# Tuning a nanobody against a PqqD family protein

The surface covered by this nanobody was a set of strands and adjoining loops on a PqqD family protein from unclassified Chloroflexota. Valine, isoleucine and leucine made up much of it, with some polar and charged residues among them.

Target sequence: MPDQITDPLDQIYTKDPAIVARQIAGEMILVPIRQNVGDLESIYLLNETAVFAWQLLDGSITLADIRNRITNEFEVDEQNAGQDLLELMADLERVGAVVKV

Starting nanobody (VHH, 120 residues): QVQLQESGGGLVQPGGSLRLSCTASESLTNPLFEGWYRQISGKERELVARIILVLDTIDYSDSVKGRFTITRDNTKNTVYLQMNSLKRGDTAVYYCNARMIGGHRLQDIWGQGTQVTVSS

Here is the predicted structure of the unmutated complex.
């Protein structure tokens, strides 16, 4: 039977507890503390919108909810906010900063 | 533009010691890490030791643990690598490195390298 297609914005993410967030020189960075070879190759810089989204990743709300909050807080349209958020999640998964709930 | 300059390399007998210095041309503000890499002839550049300032930790490669010590002197803008119990396999060009944040991106700064030769 074919798998049902789901909206990626219905996903819920939470932070990986092995990630450290630090503010340096006006930037916020995510640093893995337990990754193997290449730990410092996985440092990820968060822009202002990404910091806002990161703080909402608590395992309780969907990406669609986060997108809506982004459009309420920033001057960005819903389609771009959603697309940017999905790209952010892919990047954060790649560096091990988030997990799907 | 910040420049890093290594010194202290040279020829040493097996079992001997050397102290490498890496001096920045000006004070580094908010570096993420500072450290030492080396390139053994015919191989890729590899980590030796680094101070991960953002995590307040120090990282040593397995091949140098217990023999090498990295330290930092902010008053002299200098990072040191104390190399004890040197082996022929430690022969390499040693490079100083710092990683910085600037303009919303990560930037690496490298020194020119200093030769360490361990030979009898």

The target's strands included Val20, Arg22, Ile24, Glu27, Ile29, Val31, Leu45 and Leu46, while its loops included Ala25, Ile33, Val37, Gly38, Leu40, Ile43 and Asn47. Numbering is sequential along each chain and follows no antibody scheme.

All structures and binding outcomes here came from computation, and none was measured. A script chose the mutations and applied each set to the best design so far, called the template.

## 1. L55V/H104R

Predicted affinity fell with L55V in CDR2 and H104R in CDR3. The first shortened a hydrophobic side chain, and the second introduced a long, positively charged one. Neither this design nor the starting nanobody could be placed reliably on the target, so contacts could not explain the loss. The starting sequence remained the template.

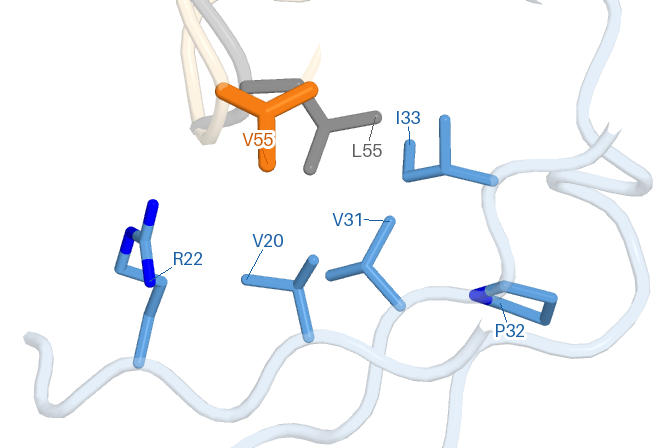
L55V is shown with the old side chain in gray, the new one in orange, and target Val20, Arg22, Val31, Pro32 and Ile33 in blue. Each close-up shows one of several predicted models, with close polar atoms joined by dashes; the text counts only contacts that most of the models share.

## 2. L32A/L55F

Combining L32A in CDR1 with L55F gave a poorer predicted binder. One leucine shrank to a methyl group while the other became an aromatic ring. The binding geometry was still uncertain, leaving no structural basis for blaming either, and both were dropped.

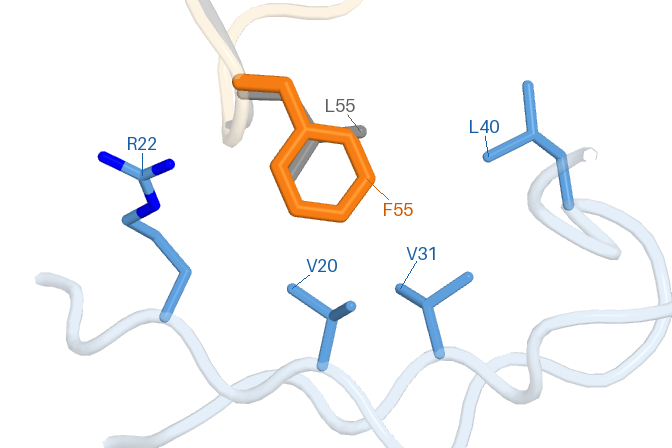
L55F is shown near target Val20, Arg22, Val31 and Leu40, with the old binder laid onto the new pose.

## 3. P31L/L55V/H104R/L106F

With P31L, L55V, H104R and L106F together, computed binding went up, and this design became the template. The nanobody now had a defined position. Its Val55 sat against target Val20, Val31 and Ile33, and Phe106 in CDR3 lay against target Ile43 and Leu45, both pairings of nonpolar surfaces. Arg104 formed a salt bridge with target Glu27, contacted Asn47 and hydrogen-bonded to the Leu46 backbone. Leu31 in CDR1 only grazed target Ile24.

Since L55V/H104R had been a predicted loss, adding P31L, L106F or both made the difference. Phe106 had the more substantial contacts, but removing a proline could also have freed CDR1 to adjust.

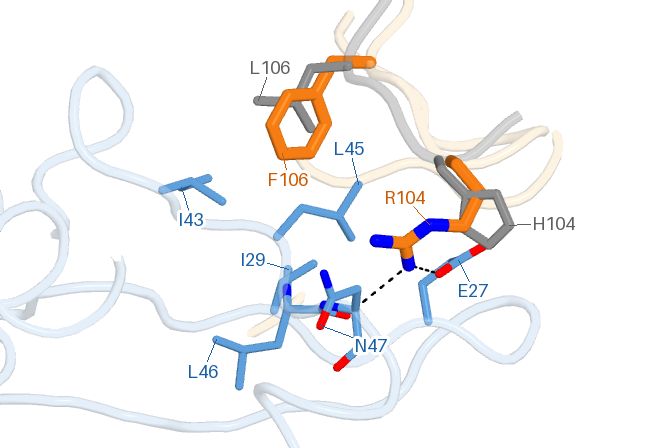
H104R and L106F are shown with target Glu27, Ile29, Ile43, Leu45, Leu46 and Asn47.

## 4. F33S

The predicted effect of F33S in CDR1 was positive, and it was carried forward. Phe33 had rested against target Leu40, which the small serine hardly reached. Reduced contact does not itself explain a gain. Possibly the ring had crowded this part of the interface, and removing it let neighbouring residues fit better.

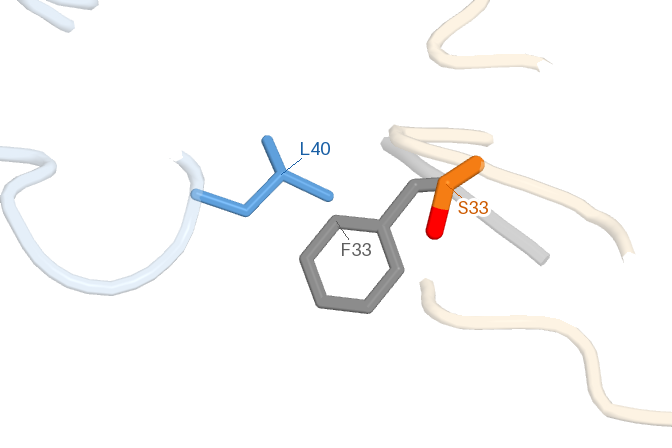
F33S is shown beside target Leu40.

## 5. R99F/I101L

Predicted affinity rose with the CDR3 pair R99F/I101L, and both joined the template. Arg99 had only brushed target Leu40, whereas Phe99 pressed against Leu40 and Ile43. Leu101 retained the isoleucine's contacts with target Glu27 and Leu45 but gave up Ile24, and binder Phe106 additionally reached target Ile29.

Replacing a charge with a nonpolar ring beside aliphatic residues was a plausible source of the gain, although neither mutation was tested alone.

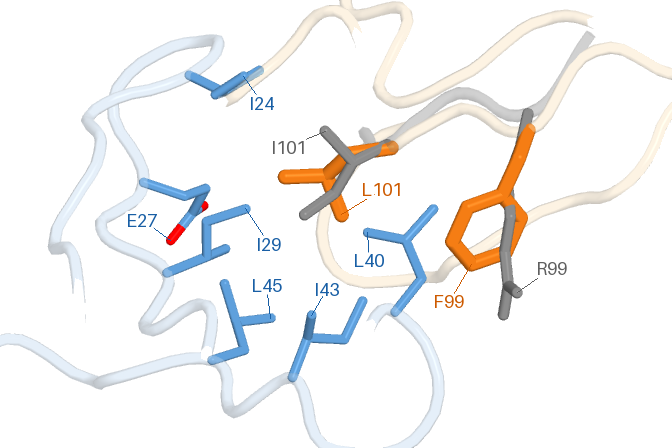
I101L and R99F are shown with target Ile24, Glu27, Ile29, Leu40, Ile43 and Leu45.

## 6. T57Y/L101V

T57Y in CDR2 with L101V produced a large predicted loss, and the template was unchanged. Thr57 had contacted target Val37 and hydrogen-bonded to the Gly38 backbone. Tyrosine kept the contact but lost the bond, perhaps because its hydroxyl lies much farther from the main chain.

Val101 added target Ile24 and Ile29 to its neighbours. Meanwhile, binder Asn30 came away from target Ile24 and Ala25, and Arg104 traded packing against target Glu27 for a backbone hydrogen bond. This design alone could not apportion the loss.

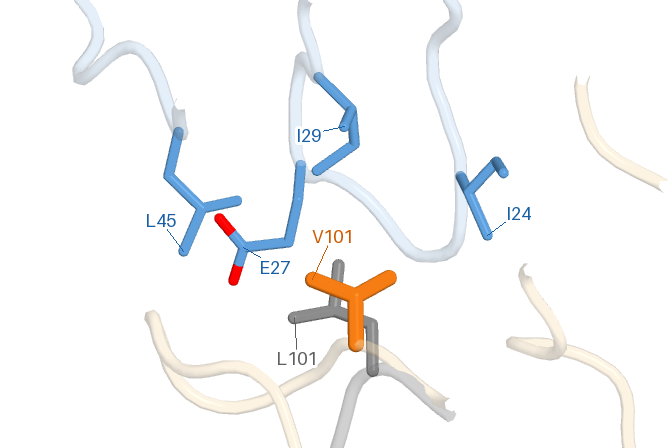
L101V is shown among target Ile24, Glu27, Ile29 and Leu45.

## 7. N30D/I58V

N30D in CDR1 and I58V in CDR2 left computed binding about level, and neither was kept. Asp30 stayed against target Ile24 and Ala25 and added a hydrogen bond to the Ala25 backbone. Val58, like isoleucine, only skimmed target Val37. Binder Arg50 gained a salt bridge to target Glu41, and Leu101 reached target Ala25. The new polar interactions may have done little more than repay the cost of displacing water.

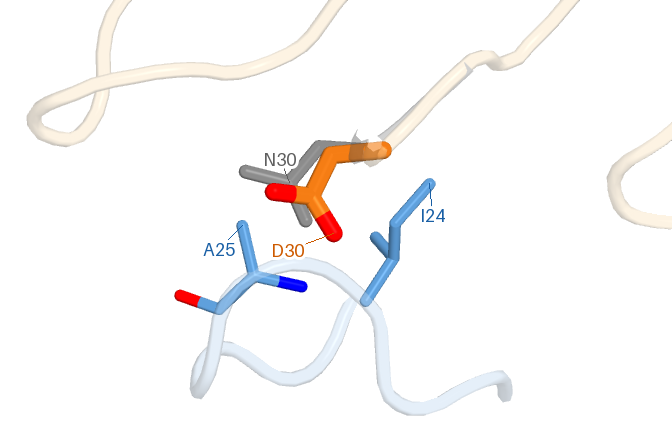
N30D is shown next to target Ile24 and Ala25.

## 8. L101V

On its own, L101V made little difference to predicted affinity, so leucine stayed. Valine held on to target Glu27 and Leu45 and added Ile29. Binder Val54 gained contact with target Val31 and Arg104 gained backbone-mediated hydrogen bonds, while Asn30 lost its contacts with target Ile24 and Ala25.

Because valine was tolerated, the large loss in design 6 pointed to T57Y, at least in that combination. The missing bond to target Gly38 and the ring's bulk were both reasonable explanations.

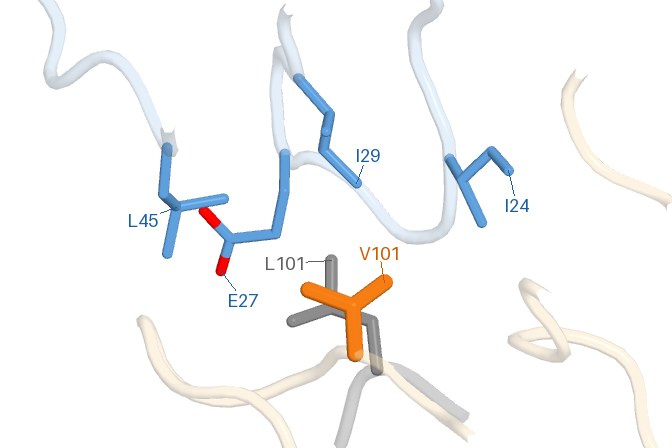
L101V is shown with target Ile24, Glu27, Ile29 and Leu45 around it.

## 9. S33G/L101G

With S33G/L101G, computed binding went down sharply, and the pair was discarded. The nanobody no longer had a dependable placement. Ser33 had made only marginal contact with target Leu40, but Leu101 had leaned on target Glu27 and Leu45. Removing that side chain was a likely cost, though either glycine could also have made its loop too flexible.

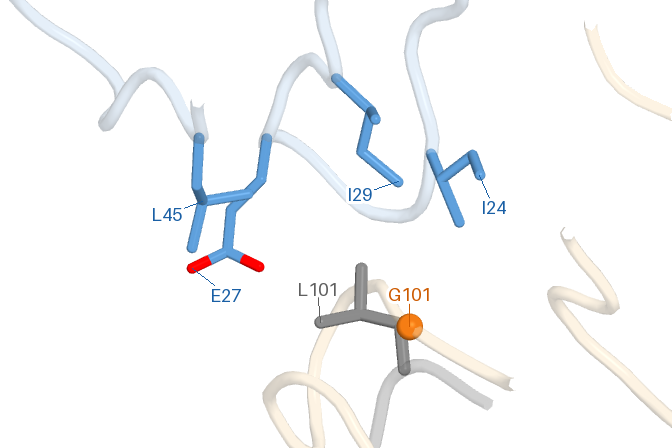
L101G is shown near target Ile24, Glu27, Ile29 and Leu45.

## 10. N30F/I52Q/V54Y/L101F

The N30F/I52Q/V54Y/L101F design was a far poorer predicted binder and was set aside. In the template's CDR2, Ile52 had covered target Gly38 and Leu40, while Val54 had contacted target Arg22 and Ile24 and made a backbone hydrogen bond to Arg22. Asn30 and Leu101 had also been in the interface.

Three new rings and a polar replacement for Ile52 could have spoiled both shape and chemistry. The resulting complex was too uncertain to show which mattered.

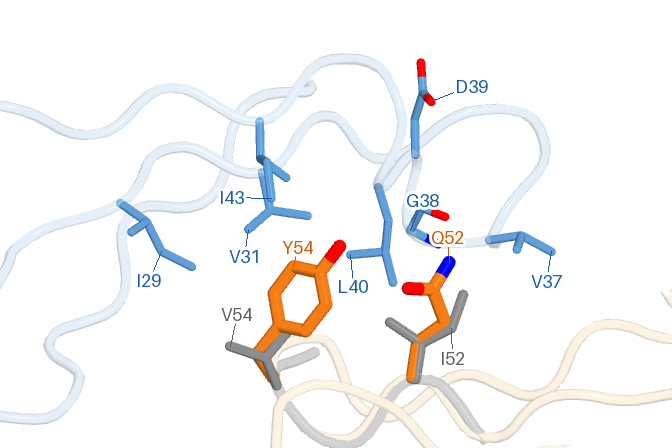
V54Y and I52Q are laid onto the earlier design's pose, near target residues including Ile29, Val31, Gly38 and Leu40.

## 11. I52Y/V54H/I58A/D59R

Changing CDR2 through I52Y/V54H/I58A/D59R made predicted affinity fall steeply, and nothing was retained. The compact aliphatic residues at 52 and 54 became larger and more polar, and Asp59, which had lain against target Val37, gave way to the opposite charge. Ile58 had been peripheral.

Again no trustworthy binding geometry emerged. Both this design and the previous one altered 52 and 54, suggesting sensitivity there without isolating either position.

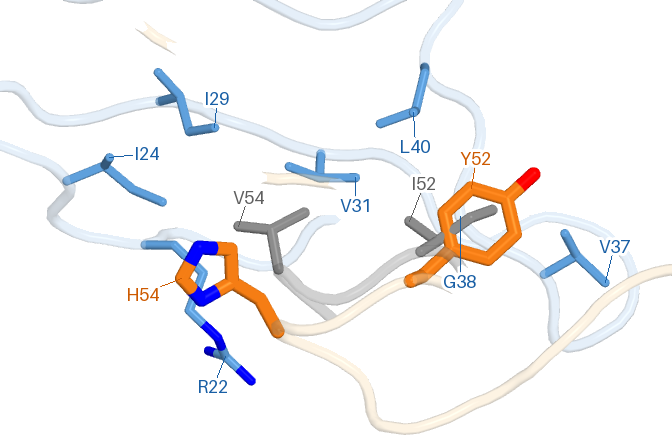
V54H and I52Y are laid onto the earlier design's pose, near target residues including Arg22, Ile24, Gly38 and Leu40.

## 12. L32I/M100V

L32I/M100V brought a predicted gain and became the template. Leu32 had contacted target Ile29, whereas Ile32 met Leu40 and Ile43. Neither methionine nor valine at CDR3 position 100 touched the target consistently. Binder Asn30 loosened from target Ile24 and Ala25, and Val54 stopped packing against target Arg22 while keeping its backbone bond.

Isoleucine's branching may have suited the hydrophobic loop residues better, but an indirect effect of Val100 on CDR3 shape was also possible.

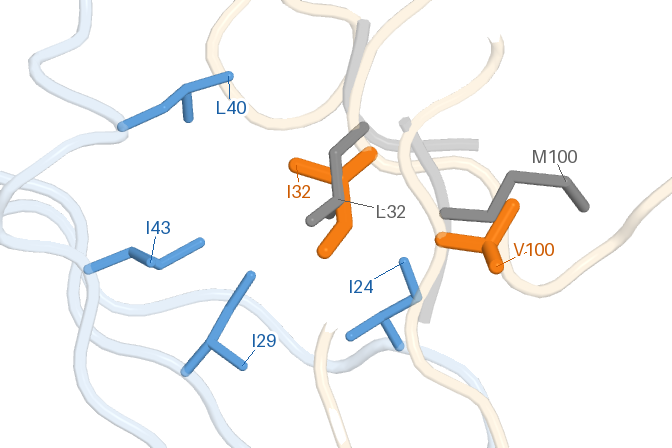
L32I and M100V are shown with target Ile24, Ile29, Leu40 and Ile43.

## 13. N30V/F99L

The predicted effect of N30V/F99L was negative, so the template stood. Val30 made closer contact with target Ile24 and Ala25, but Leu99 scarcely reached target Leu40, where phenylalanine had rested. Binder Ile32 also lost target Leu40 and Ile43, and Val54 shifted its packing from target Ile29 to Arg22. One reading was that coverage around Leu40 mattered more than extra contact near Ile24.

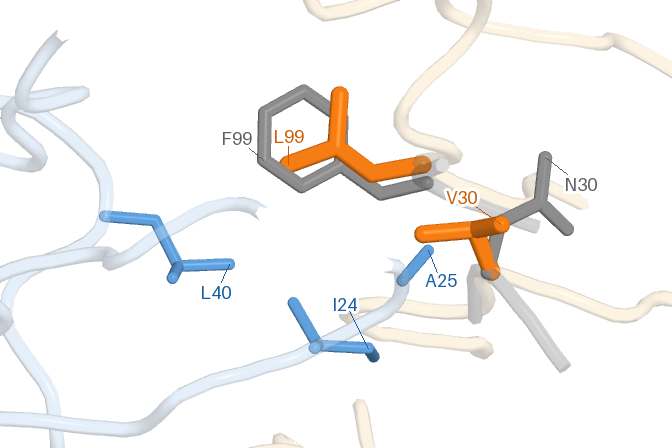
N30V and F99L are shown with target Ile24, Ala25 and Leu40.

## 14. T29A/G102E

Computed binding was essentially unchanged by T29A in CDR1 and G102E in CDR3, and neither was adopted. Thr29 had lightly touched target Ile24 and Ala25, and alanine just brushed Ile24. Position 102 had no lasting target contact before or after, which probably explained why it could accept a charge.

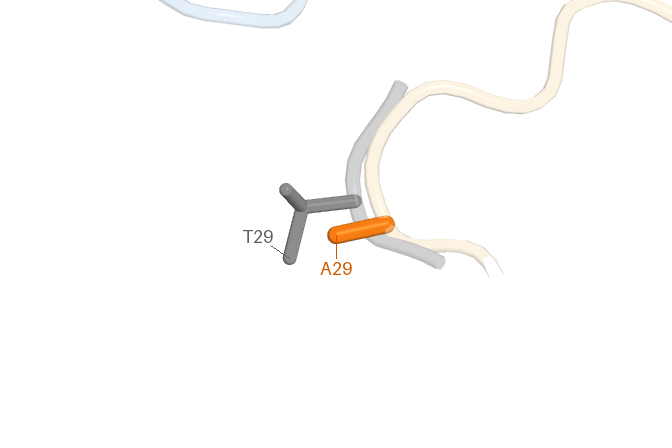
T29A is shown with no target residue close enough to draw.

## 15. L31N/I52T/F99Y/L101Q

L31N/I52T/F99Y/L101Q caused a large predicted loss and was not carried forward. Many contacts survived: Asn31 still grazed target Ile24, Thr52 and Tyr99 met target Leu40, and Gln101 met target Glu27 and Leu45. However, position 52 lost target Gly38, and Arg104 no longer packed against Glu27.

Every mutation increased polarity. Burying amides and hydroxyls without hydrogen-bond partners is costly, which could explain why similar contacts gave such a different result.

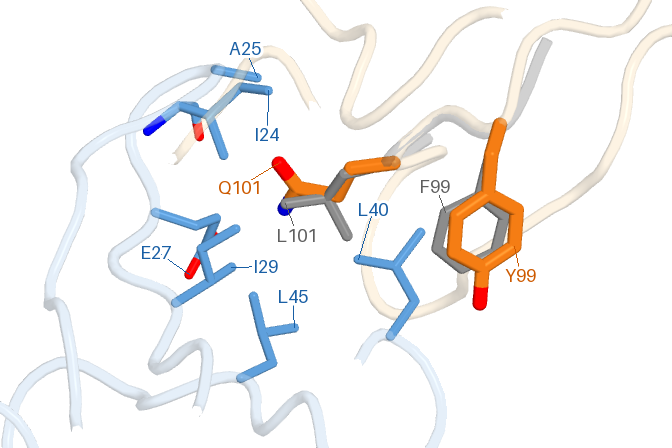
L101Q and F99Y are shown with target Ile24, Ala25, Glu27, Ile29, Leu40 and Leu45.

## 16. T29A

T29A alone left predicted affinity about where it was, and threonine stayed. Alanine lost the faint contacts with target Ile24 and Ala25, while neighbouring binder Asn30 settled against them. Together with design 14, this suggested that Thr29 contributed little and that G102E had been roughly neutral too.

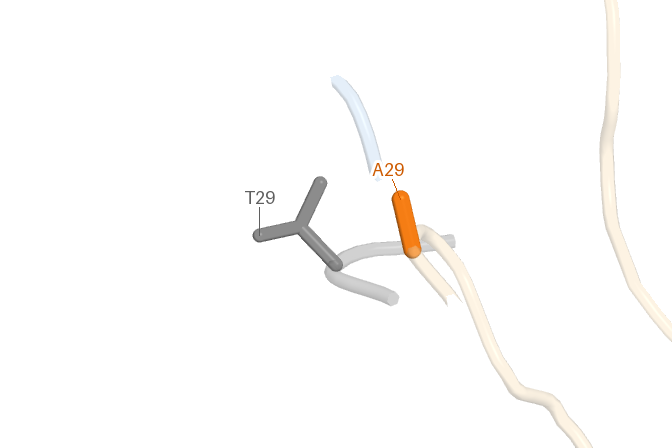
T29A is shown without target residues, as none lay near enough.

## 17. I58L/L101D

Predicted affinity fell a long way with I58L/L101D, and both were rejected. The binding geometry became unreliable. I58L was a conservative change at a position that hardly reached target Val37, so suspicion fell mainly on Asp101. It put a negative charge where leucine had met target Glu27 and Leu45, inviting repulsion from the former and offering little to the latter.

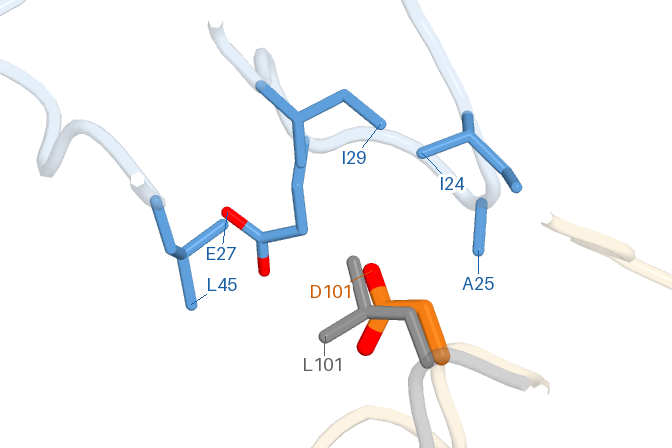
L101D is laid onto the earlier design's pose, beside target Ile24, Ala25, Glu27, Ile29 and Leu45.

## 18. V54A/F106Y

V54A/F106Y made a poorer predicted binder, leaving the template in place. Ala54 preserved the backbone hydrogen bond to target Arg22 but no longer reached Ile29. Tyr106 kept target Ile43 and lost Ile29 and Leu45, perhaps because its hydroxyl suited that nonpolar patch poorly.

Binder Ile32 moved from target Ile43 to Ile29, and Arg104 gained a bond to the target's Leu46 backbone, without making up the difference. Either mutation could have contributed.

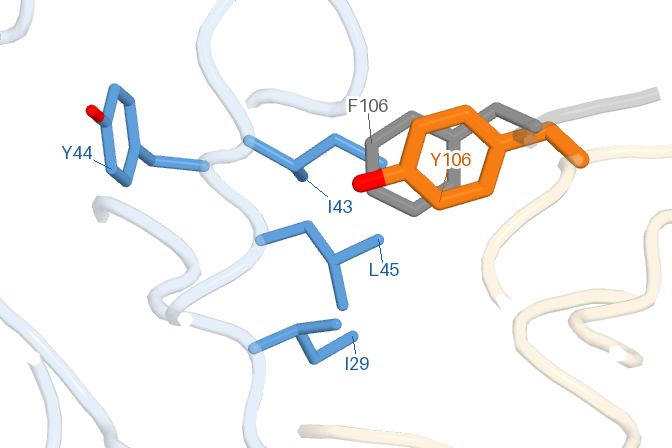
F106Y is shown with target Ile29, Ile43, Tyr44 and Leu45.

## 19. Q107V

The predicted effect of Q107V in CDR3 was neutral, and it was not kept. Neither glutamine nor valine maintained contact with the target, so the added hydrophobicity apparently had nothing to act on.

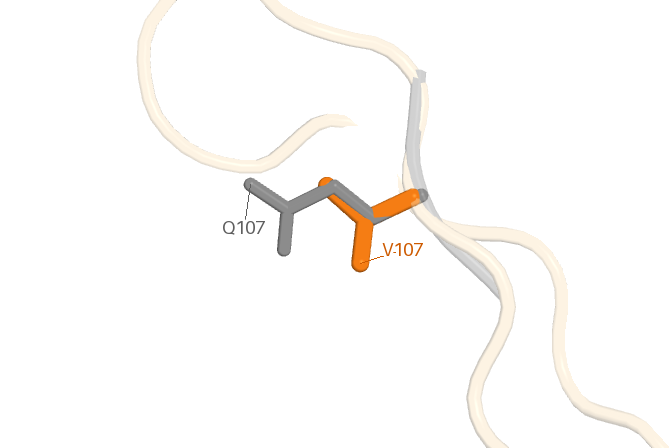
Q107V is shown with no target residue within drawing range.

## What the predictions favored

The best design overall was design 12, a far better predicted binder than the start, with a confidently modelled interface. It carried P31L/L32I/F33S/L55V/R99F/M100V/I101L/H104R/L106F.

Final sequence: QVQLQESGGGLVQPGGSLRLSCTASESLTNLISEGWYRQISGKERELVARIILVVDTIDYSDSVKGRFTITRDNTKNTVYLQMNSLKRGDTAVYYCNAFVLGGRRFQDIWGQGTQVTVSS

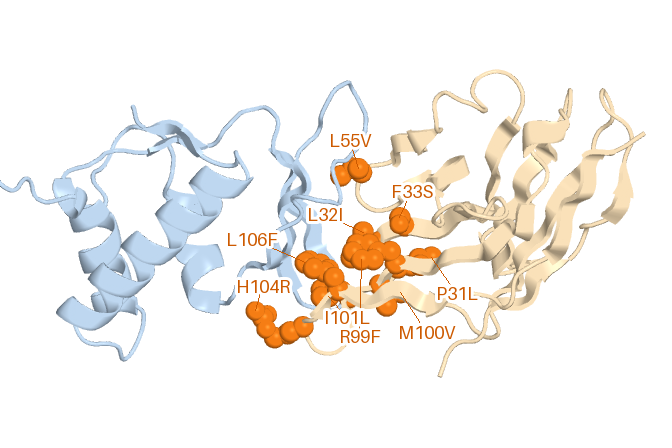
The whole final complex is shown with the target in pale blue, the binder in pale orange and side chains that differ from the start as orange spheres.

The predictions favored well-fitted hydrophobic side chains across all three CDRs. Target Leu40 was a focus, surrounded by binder Ile32, Arg50, Ile52 and Phe99, with small serine preferred to phenylalanine at nearby position 33. Binder Phe106 covered target Ile29, Ile43 and Leu45, Val54 also met Ile29, and Val55 covered target Val20, Val31 and Ile33. Position 101 suited an aliphatic residue, with leucine and valine about equal.

The favored polar residues had specific partners. Arg104 supplied a positive charge opposite target Glu27, and short Thr57 hydrogen-bonded to the target's Gly38 backbone while sharing Val37 with binder Asp59. A backbone bond also linked Val54 to target Arg22.

The predictions argued against tyrosine at 57, glycine or aspartate at 101, bulky or polar replacements at 52 and 54, and added polarity at 99, 101 and 106. Designs that shrank Val54 or Phe99 also lost predicted affinity. These warnings came from combined mutations, so they apply most firmly to the combinations tested. Changes at the fringe, at 29, 102 and 107, left computed binding about the same.